Client: The target is hypoxanthine phosphoribosyltransferase from the Terrabacteria group: MPFAHPAEQRLAELFDSYGIRWEYEPTTFVLATDAEGRPTSAFTPDFYLPDFDLYVELTTLRQPLVTRKHRKLRALAALRPDVRVKMLYRRDVERLAAKYGLGSLVA

The starting nanobody, numbered sequentially along its chain, is: QLQLVESGGGLVQAGGSMRLSCAASGSVADYPMGWHRQAPGKQRELVAAILGTLELYDDSVKGRFTISRDNTKNTVYLQMNSLKVEDTAVYYCARSTLVRGRPRTYWGQGTQVTVSS

Co-folded model of the target and the binder:
């Protein structure tokens, strides 16, 4: 399955190495609608881990993107307090993958 | 060759607490680490894992067990609270990685945990 970013593929490979089941972008949460009920804001987490009932989102530290994503996560938490989302930084995933031999695949 | 040695198991009454340790012969920093368990007649199952800052717990232990690590001691821990008879199993420490694109898991020898009612 094609991933939008190499860090997503590396995280999927880490999940595989530990026997952790995952689904790629299985759910889009509508966060806001216009007067006609059409979605105007939505959030699609990168992964769902069914054995843990947990969504995982990979993000960067770039300020405008992080701020916008945090607003969406707060909106989601208000609308769906039953949904758990954990954020991981792409740099941290790439560092972890490089240490464990995924980096030697690219070298 | 990486070696993982579990310790801290034993007999405990239901409702009690126990802390397992997994001493590694190499670094545990920046490696996916986990605890698995195998009860008699059952398949080995993942109990808890730590992947970077992500901690994952099986539903049966969530809220009762905590995985942690001390990188200066190359040691991973499993704090087990509110123990139940069904937690009785051999507990294994694991370190997982990919080697040349293939999954490789290093296992310890296991430590027995017995929870009596």

Consultant: Every structure here is a computed model of the complex, and every outcome is a prediction rather than a measurement.

Client: What does S96T do in the binder's CDR3?

Consultant: S96 rests against target Y18, and the swap is predicted to be neutral. T96 adds contact with target L14 and a hydrogen bond to Y18, but binder G34 loses its backbone bond to that tyrosine. These changes may cancel. The start remains the incumbent, the best design so far.

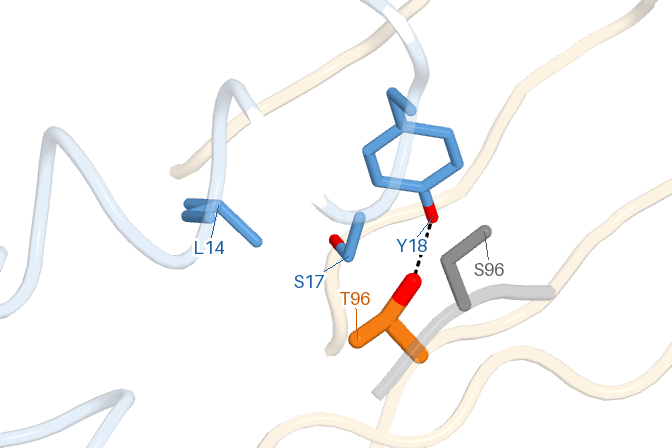
S96T is shown with the old side chain gray, the new one orange, and target L14, S17 and Y18 blue. Dashes in these pictures mark polar contacts in a single prediction; the discussion ignores those that don't recur across predictions.

Client: What about Y31V with L56I?

Consultant: In CDR1, Y31 touches target K99 and Y100; in CDR2, L56 meets target I20, L49 and F52. The pair is predicted to be deleterious, and no reliable pose emerges. Losing the aromatic ring or moving the leucine's branch point could spoil the packing.

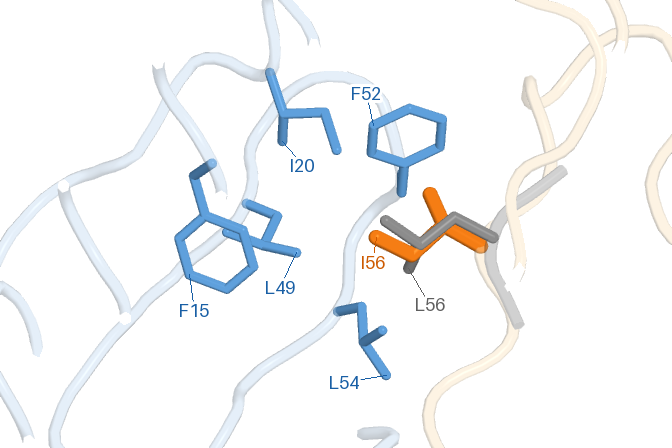
L56I appears with target F15, I20, L49 and F52.

Client: And L56V together with L98K?

Consultant: L56 sits on that same hydrophobic patch, while CDR3's L98 touches target E13. This design is also predicted to be deleterious. Its placement is uncertain, so a salt bridge from the lysine to E13 cannot be assumed. Valine may be too short for the patch.

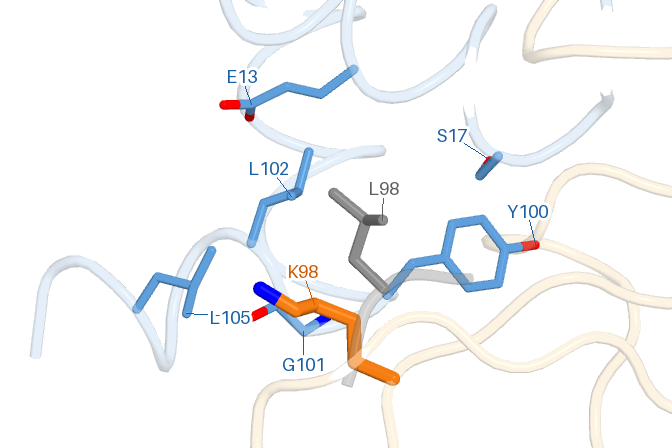
L98K is drawn with target E13, S17 and Y100.

Client: Suppose L56I comes with G101V?

Consultant: L56 contacts target I20, L49 and F52, whereas G101 in CDR3 has no steady partner. The prediction is deleterious, without a dependable pose. Both designs containing I56 fall behind, which casts suspicion on it, though neither isolates it.

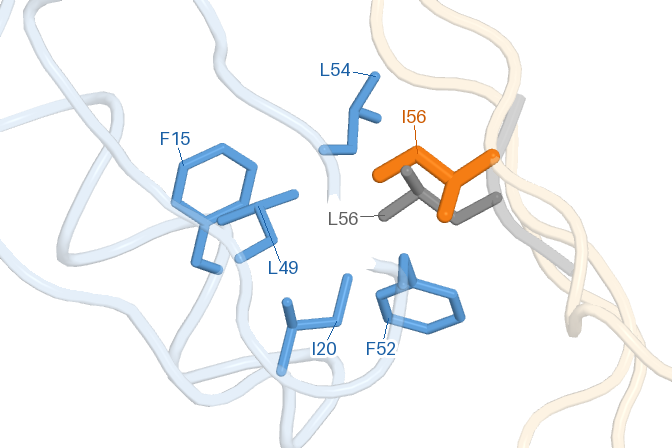
L56I is pictured among target I20, L49, F52 and L54.

Client: How does L51Y fare?

Consultant: L51 in CDR2 lies against target F15. Tyrosine here is predicted to be deleterious. The binder has no trustworthy placement, but a larger ring with a polar tip may fit poorly against this hydrophobic part of the helix.

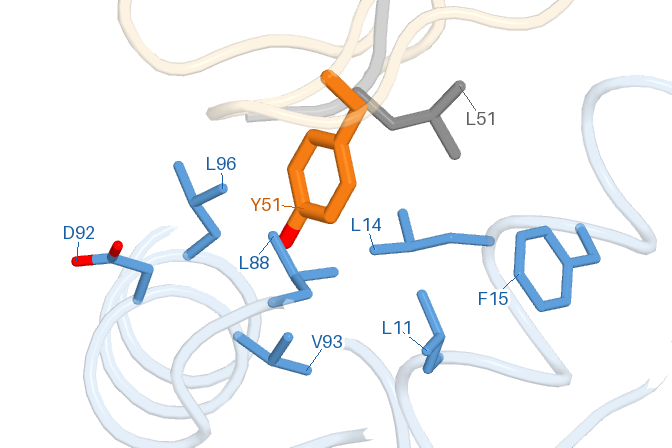
L51Y is shown near target L14, F15, L88 and L96.

Client: What happens with G34S in CDR1?

Consultant: The backbone of G34 hydrogen-bonds to target Y18. Adding a side chain is predicted to be deleterious and leaves the pose unresolved. Serine might crowd the site or disfavor a backbone shape that glycine allows.

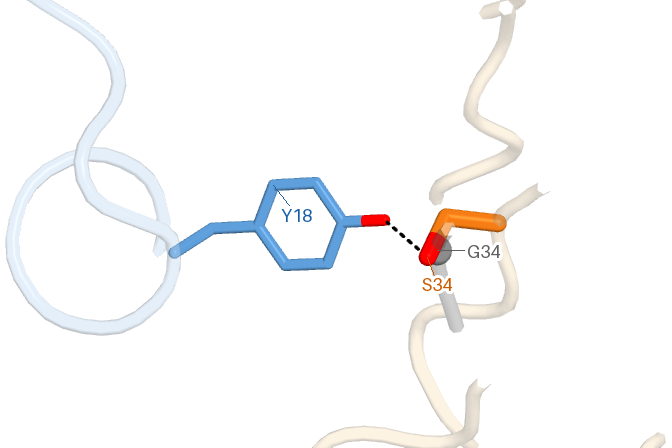
G34S appears beside target Y18.

Client: What about two aspartates, L51D and T105D?

Consultant: L51 contacts target F15, and CDR3's T105 only grazes target S17. Together the swaps are predicted to be deleterious, with no clear binding arrangement. Burying a charge against phenylalanine is a plausible cost, though T105D may contribute.

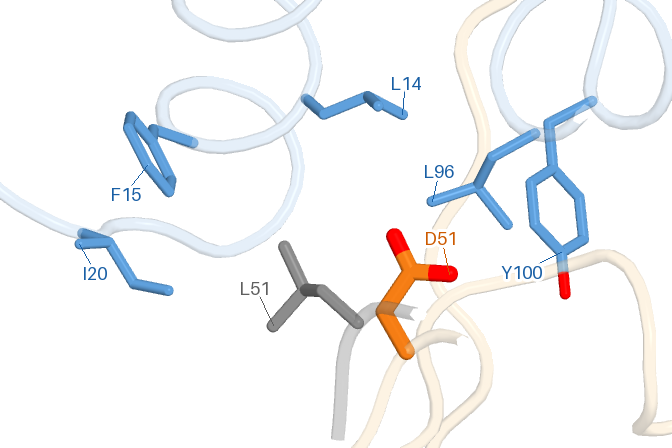
L51D is drawn with target L14, F15 and I20.

Client: And G52L in CDR2?

Consultant: G52 scarcely reaches target L96. Leucine is predicted to be beneficial, and this design becomes the incumbent. L52 nestles against target L88, D92, V93 and L96, probably filling space that glycine leaves empty. Binder D30 gains a salt bridge to target K99, and binder K62 a hydrogen bond to the backbone of target F52. Binder L56 and T97 lose their packing with target L49 and Y100, respectively.

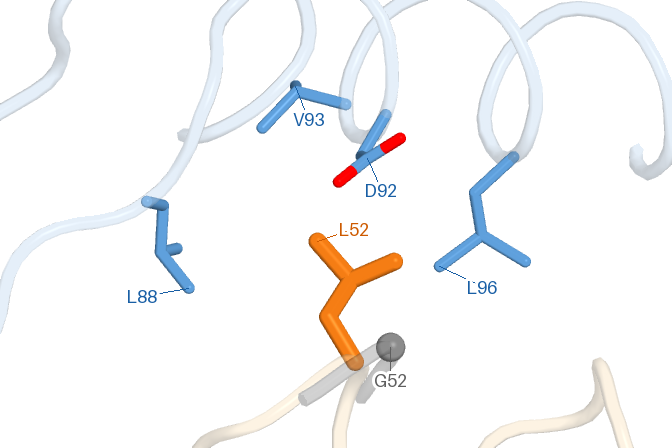
G52L is shown with target L88, D92, V93 and L96.

Client: On that background, what does Y57R do?

Consultant: Y57 in CDR2 just brushes target F52, yet replacing it is predicted to be deleterious. Arginine makes similarly faint contact. Binder K62 loses its bond to target F52, while binder T97 regains target Y100. The tyrosine may help indirectly, by supporting the nearby binder structure.

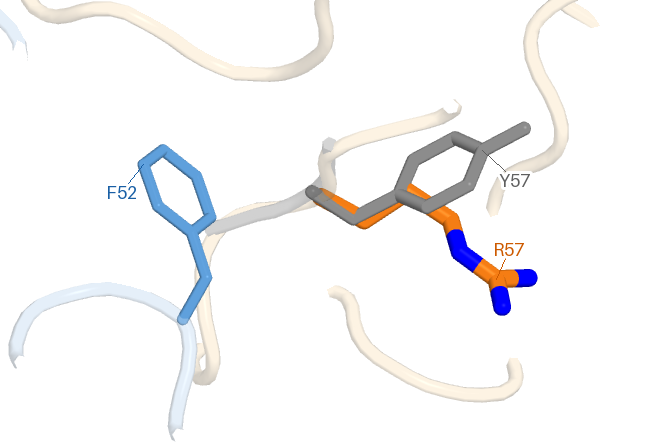
Y57R appears next to target F52.

Client: How about Y31W plus S96I?

Consultant: Y31 lies against target K99 and Y100; S96 touches target Y18 and has a backbone hydrogen bond with Y100. The combination is predicted to be neutral, so the incumbent stays. W31 keeps both partners, suggesting that another aromatic ring can serve. I96 retains Y18 but loses the hydrogen bond.

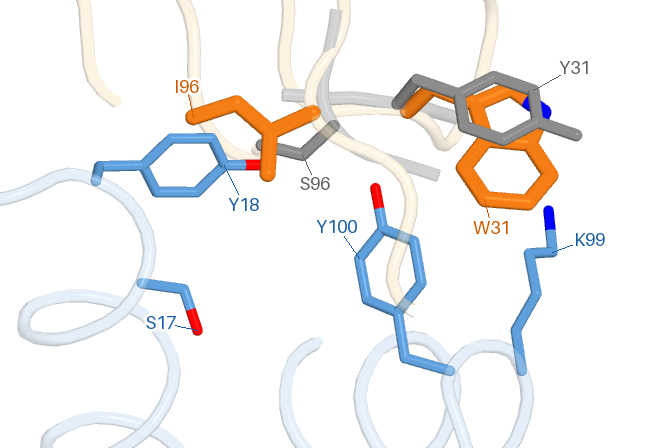
Y31W and S96I are pictured with target S17, Y18, K99 and Y100.

Client: What does L56W do by itself?

Consultant: In the incumbent, L56 leans on target F52. Tryptophan is predicted to be strongly deleterious, and the model settles on no convincing pose. The double ring is probably too bulky for this site.

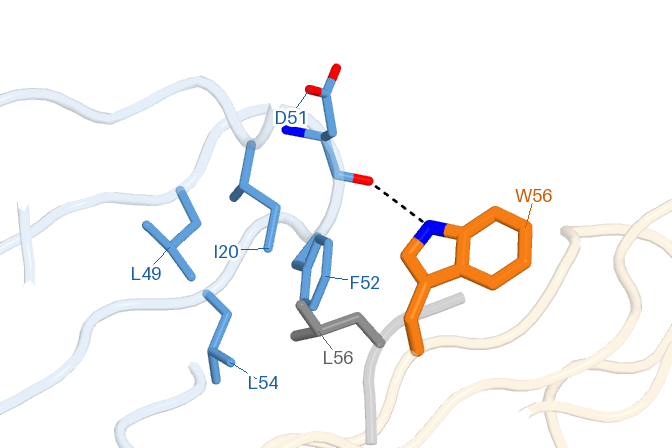
L56W is shown with target I20, L49, D51 and F52.

Client: And P32A with G34S?

Consultant: CDR1's P32 touches target Y18 and Y100, while G34 now has no steady contact. These swaps are predicted to be deleterious. A32 keeps only Y18, and S34 finds no stable partner. Binder S96 and L98 also lose their links to target Y100, with L98 meeting target S17 and L102 instead. A looser hold on Y100 may matter, but G34S is already unfavorable alone, so alanine cannot simply take the blame.

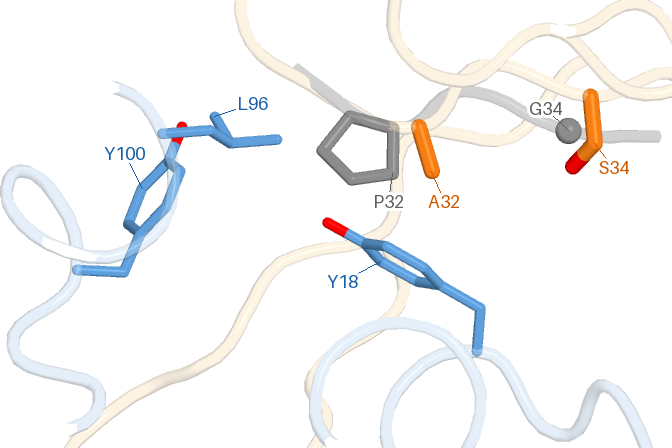
P32A and G34S appear with target Y18, L96 and Y100.

Client: What about P32L with G101S?

Consultant: Again P32 contacts target Y18 and Y100, and binder G101 lacks a steady partner. This pair is predicted to be strongly beneficial, and both swaps enter the incumbent. L32 presses against target L14 and Y18, with a backbone hydrogen bond to Y18, while S101 skims target R10. CDR2 gives up some packing with target F15, V56 and L88. Replacing proline frees a backbone NH and extends hydrophobic reach, which may explain the gain, although neither swap is seen alone.

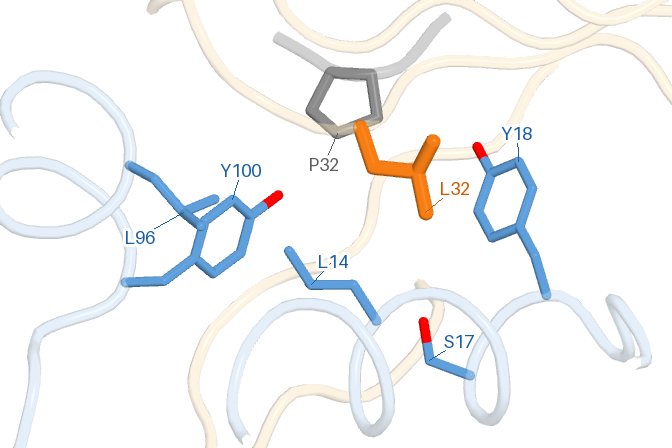
P32L is drawn with target L14, S17, Y18 and Y100.

Client: How do T53F and S96L fare together?

Consultant: T53 in CDR2 has a backbone hydrogen bond to target K86; S96 bonds to target S17 and touches Y18. The design is predicted to be strongly deleterious. F53 makes only glancing contact with target K86, L88 and D92, and L96 keeps just Y18. Both hydrogen bonds disappear, apparently with little packing in return.

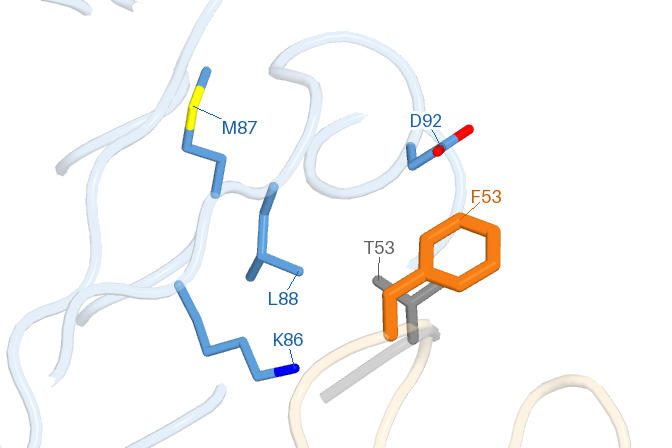
T53F is shown near target K86, M87, L88 and D92.

Client: What happens with D30L in CDR1?

Consultant: D30 lies against target R95 and K99, now forming its salt bridge with R95. The swap is predicted to be deleterious. Leucine touches both residues but cannot pair with their charges. That loss seems to outweigh the packing CDR2 recovers with target V56 and L88.

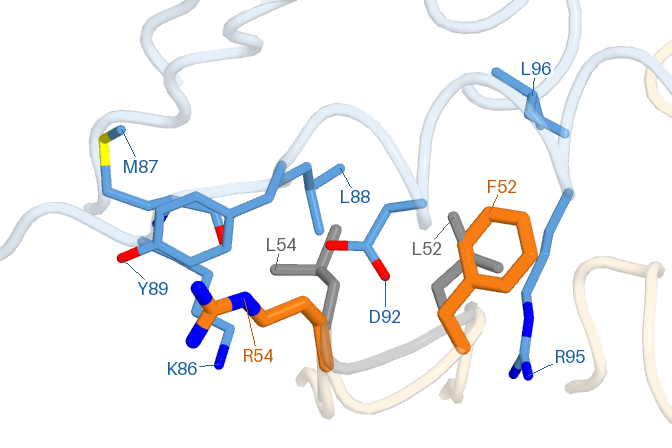
L52F and L54R are drawn with target K86, L88, D92 and R95.

Client: And the pair L52F and L54R?

Consultant: Binder L52 contacts target D92 and R95, and binder L54 contacts target F15 and K86. Against the same incumbent, changing both is predicted to be strongly deleterious, with no reliable pose. Arginine would bring positive charge beside a lysine and a hydrophobic ring, while phenylalanine may overfill its site. Either could be responsible.

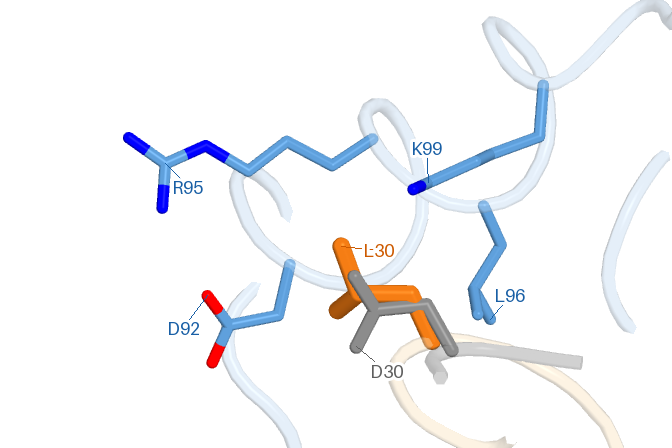
D30L appears with target D92, R95, L96 and K99.

Client: What about L56K with T97D?

Consultant: L56 sits against target L49 and F52, and CDR3's T97 lightly touches target Y100. The result is predicted to be neutral, and neither swap is kept. The pose shifts: K56 meets target D51 and F52, D97 grazes target Y18 and Y100, and binder Y31 gains a hydrogen bond to target K99. Lysine's flexible chain may preserve packing while placing its charge near the target's aspartate.

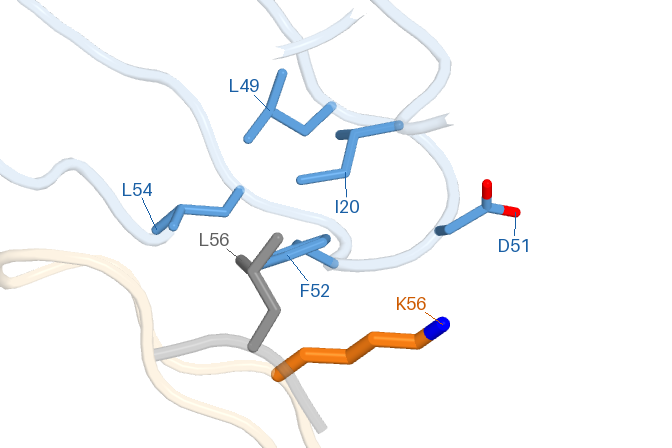
L56K is pictured with target L49, D51 and F52.

Client: What does R104H do in CDR3?

Consultant: R104 has no consistent contact with the target. Histidine is predicted to be beneficial and joins the incumbent. It has no steady partner either, so the contacts do not explain the improvement.

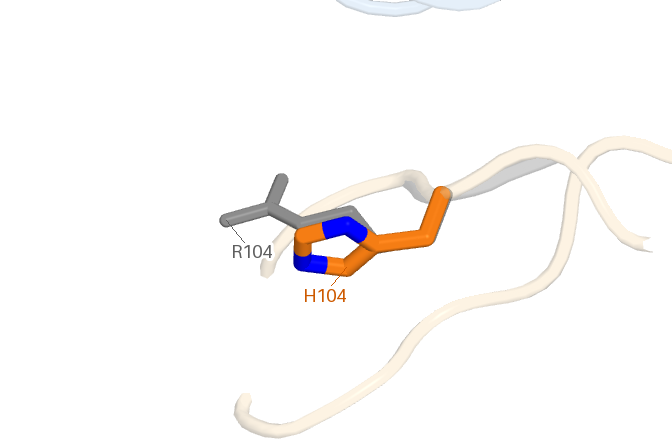
R104H is shown with no target residue close enough to draw.

Client: And A94E with S96W?

Consultant: In CDR3, A94 touches target Y18 and has a backbone hydrogen bond to it. S96 also touches Y18, and bonds to target S17 and Y100. The pair is predicted to be deleterious. E94 still contacts and hydrogen-bonds to Y18, while W96 lies against S17 and Y18 without either of serine's bonds. Those losses, or added charge and bulk around the tyrosine, may outweigh the packing gained elsewhere.

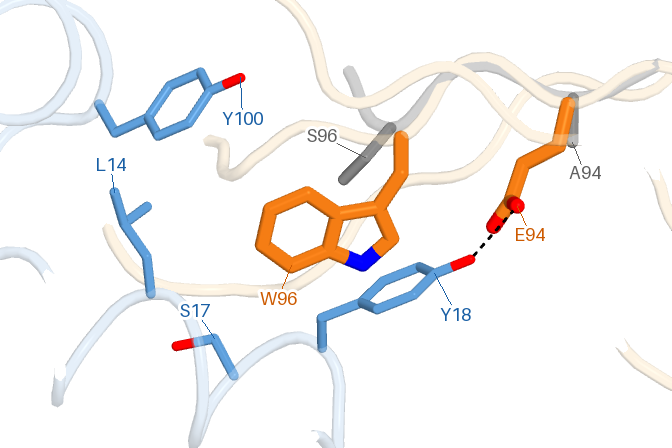
A94E and S96W appear with target L14, S17, Y18 and Y100.

Client: Which design comes out best overall?

Consultant: The one carrying P32L, G52L, G101S and R104H, which together are predicted to be strongly beneficial relative to the start. Its interface is modeled with confidence, and its sequence is: QLQLVESGGGLVQAGGSMRLSCAASGSVADYLMGWHRQAPGKQRELVAAILLTLELYDDSVKGRFTISRDNTKNTVYLQMNSLKVEDTAVYYCARSTLVRSRPHTYWGQGTQVTVSS

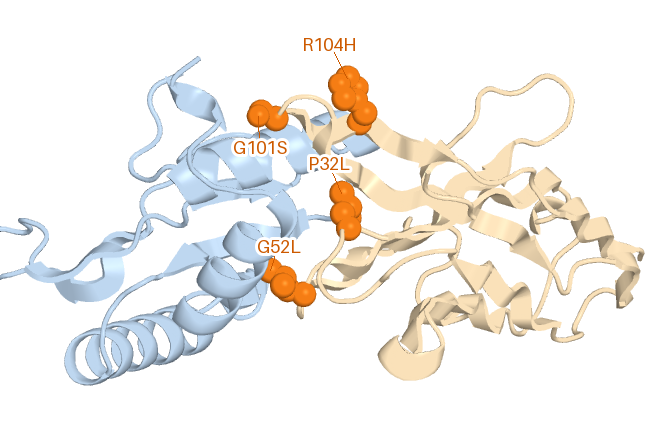
The final complex shows the target in pale blue, the binder in pale orange, and side chains that differ from the start as orange spheres.

Client: What does this target want from a binder?

Consultant: The predictions favor a close fit around target Y18, supplied by binder L32, G34, A94, S96 and T105, with help from H36, L46 and A49. Leucine is favored at binder position 32, at least alongside S101, and glycine at 34. Position 96 tolerates threonine, or isoleucine alongside W31, but the paired designs with leucine or tryptophan there fall behind.

Along the target helix from D92 to Y100, they favor an acidic residue at binder position 30, an aromatic ring at 31 and leucine at 52. Near target F15 and K86, they favor keeping binder L51, T53 and L54. Binder position 56, facing target F52, suits leucine and accepts lysine in one shifted, paired design. Binder Y57 and H104 are preferred despite little or no direct contact.

They argue against tyrosine at 51 and tryptophan at 56. Less certainly, because the swaps come in pairs, they also discourage beta-branched residues at 56, charges at 51, 54 or 94, and trading hydrogen bonds for bulk.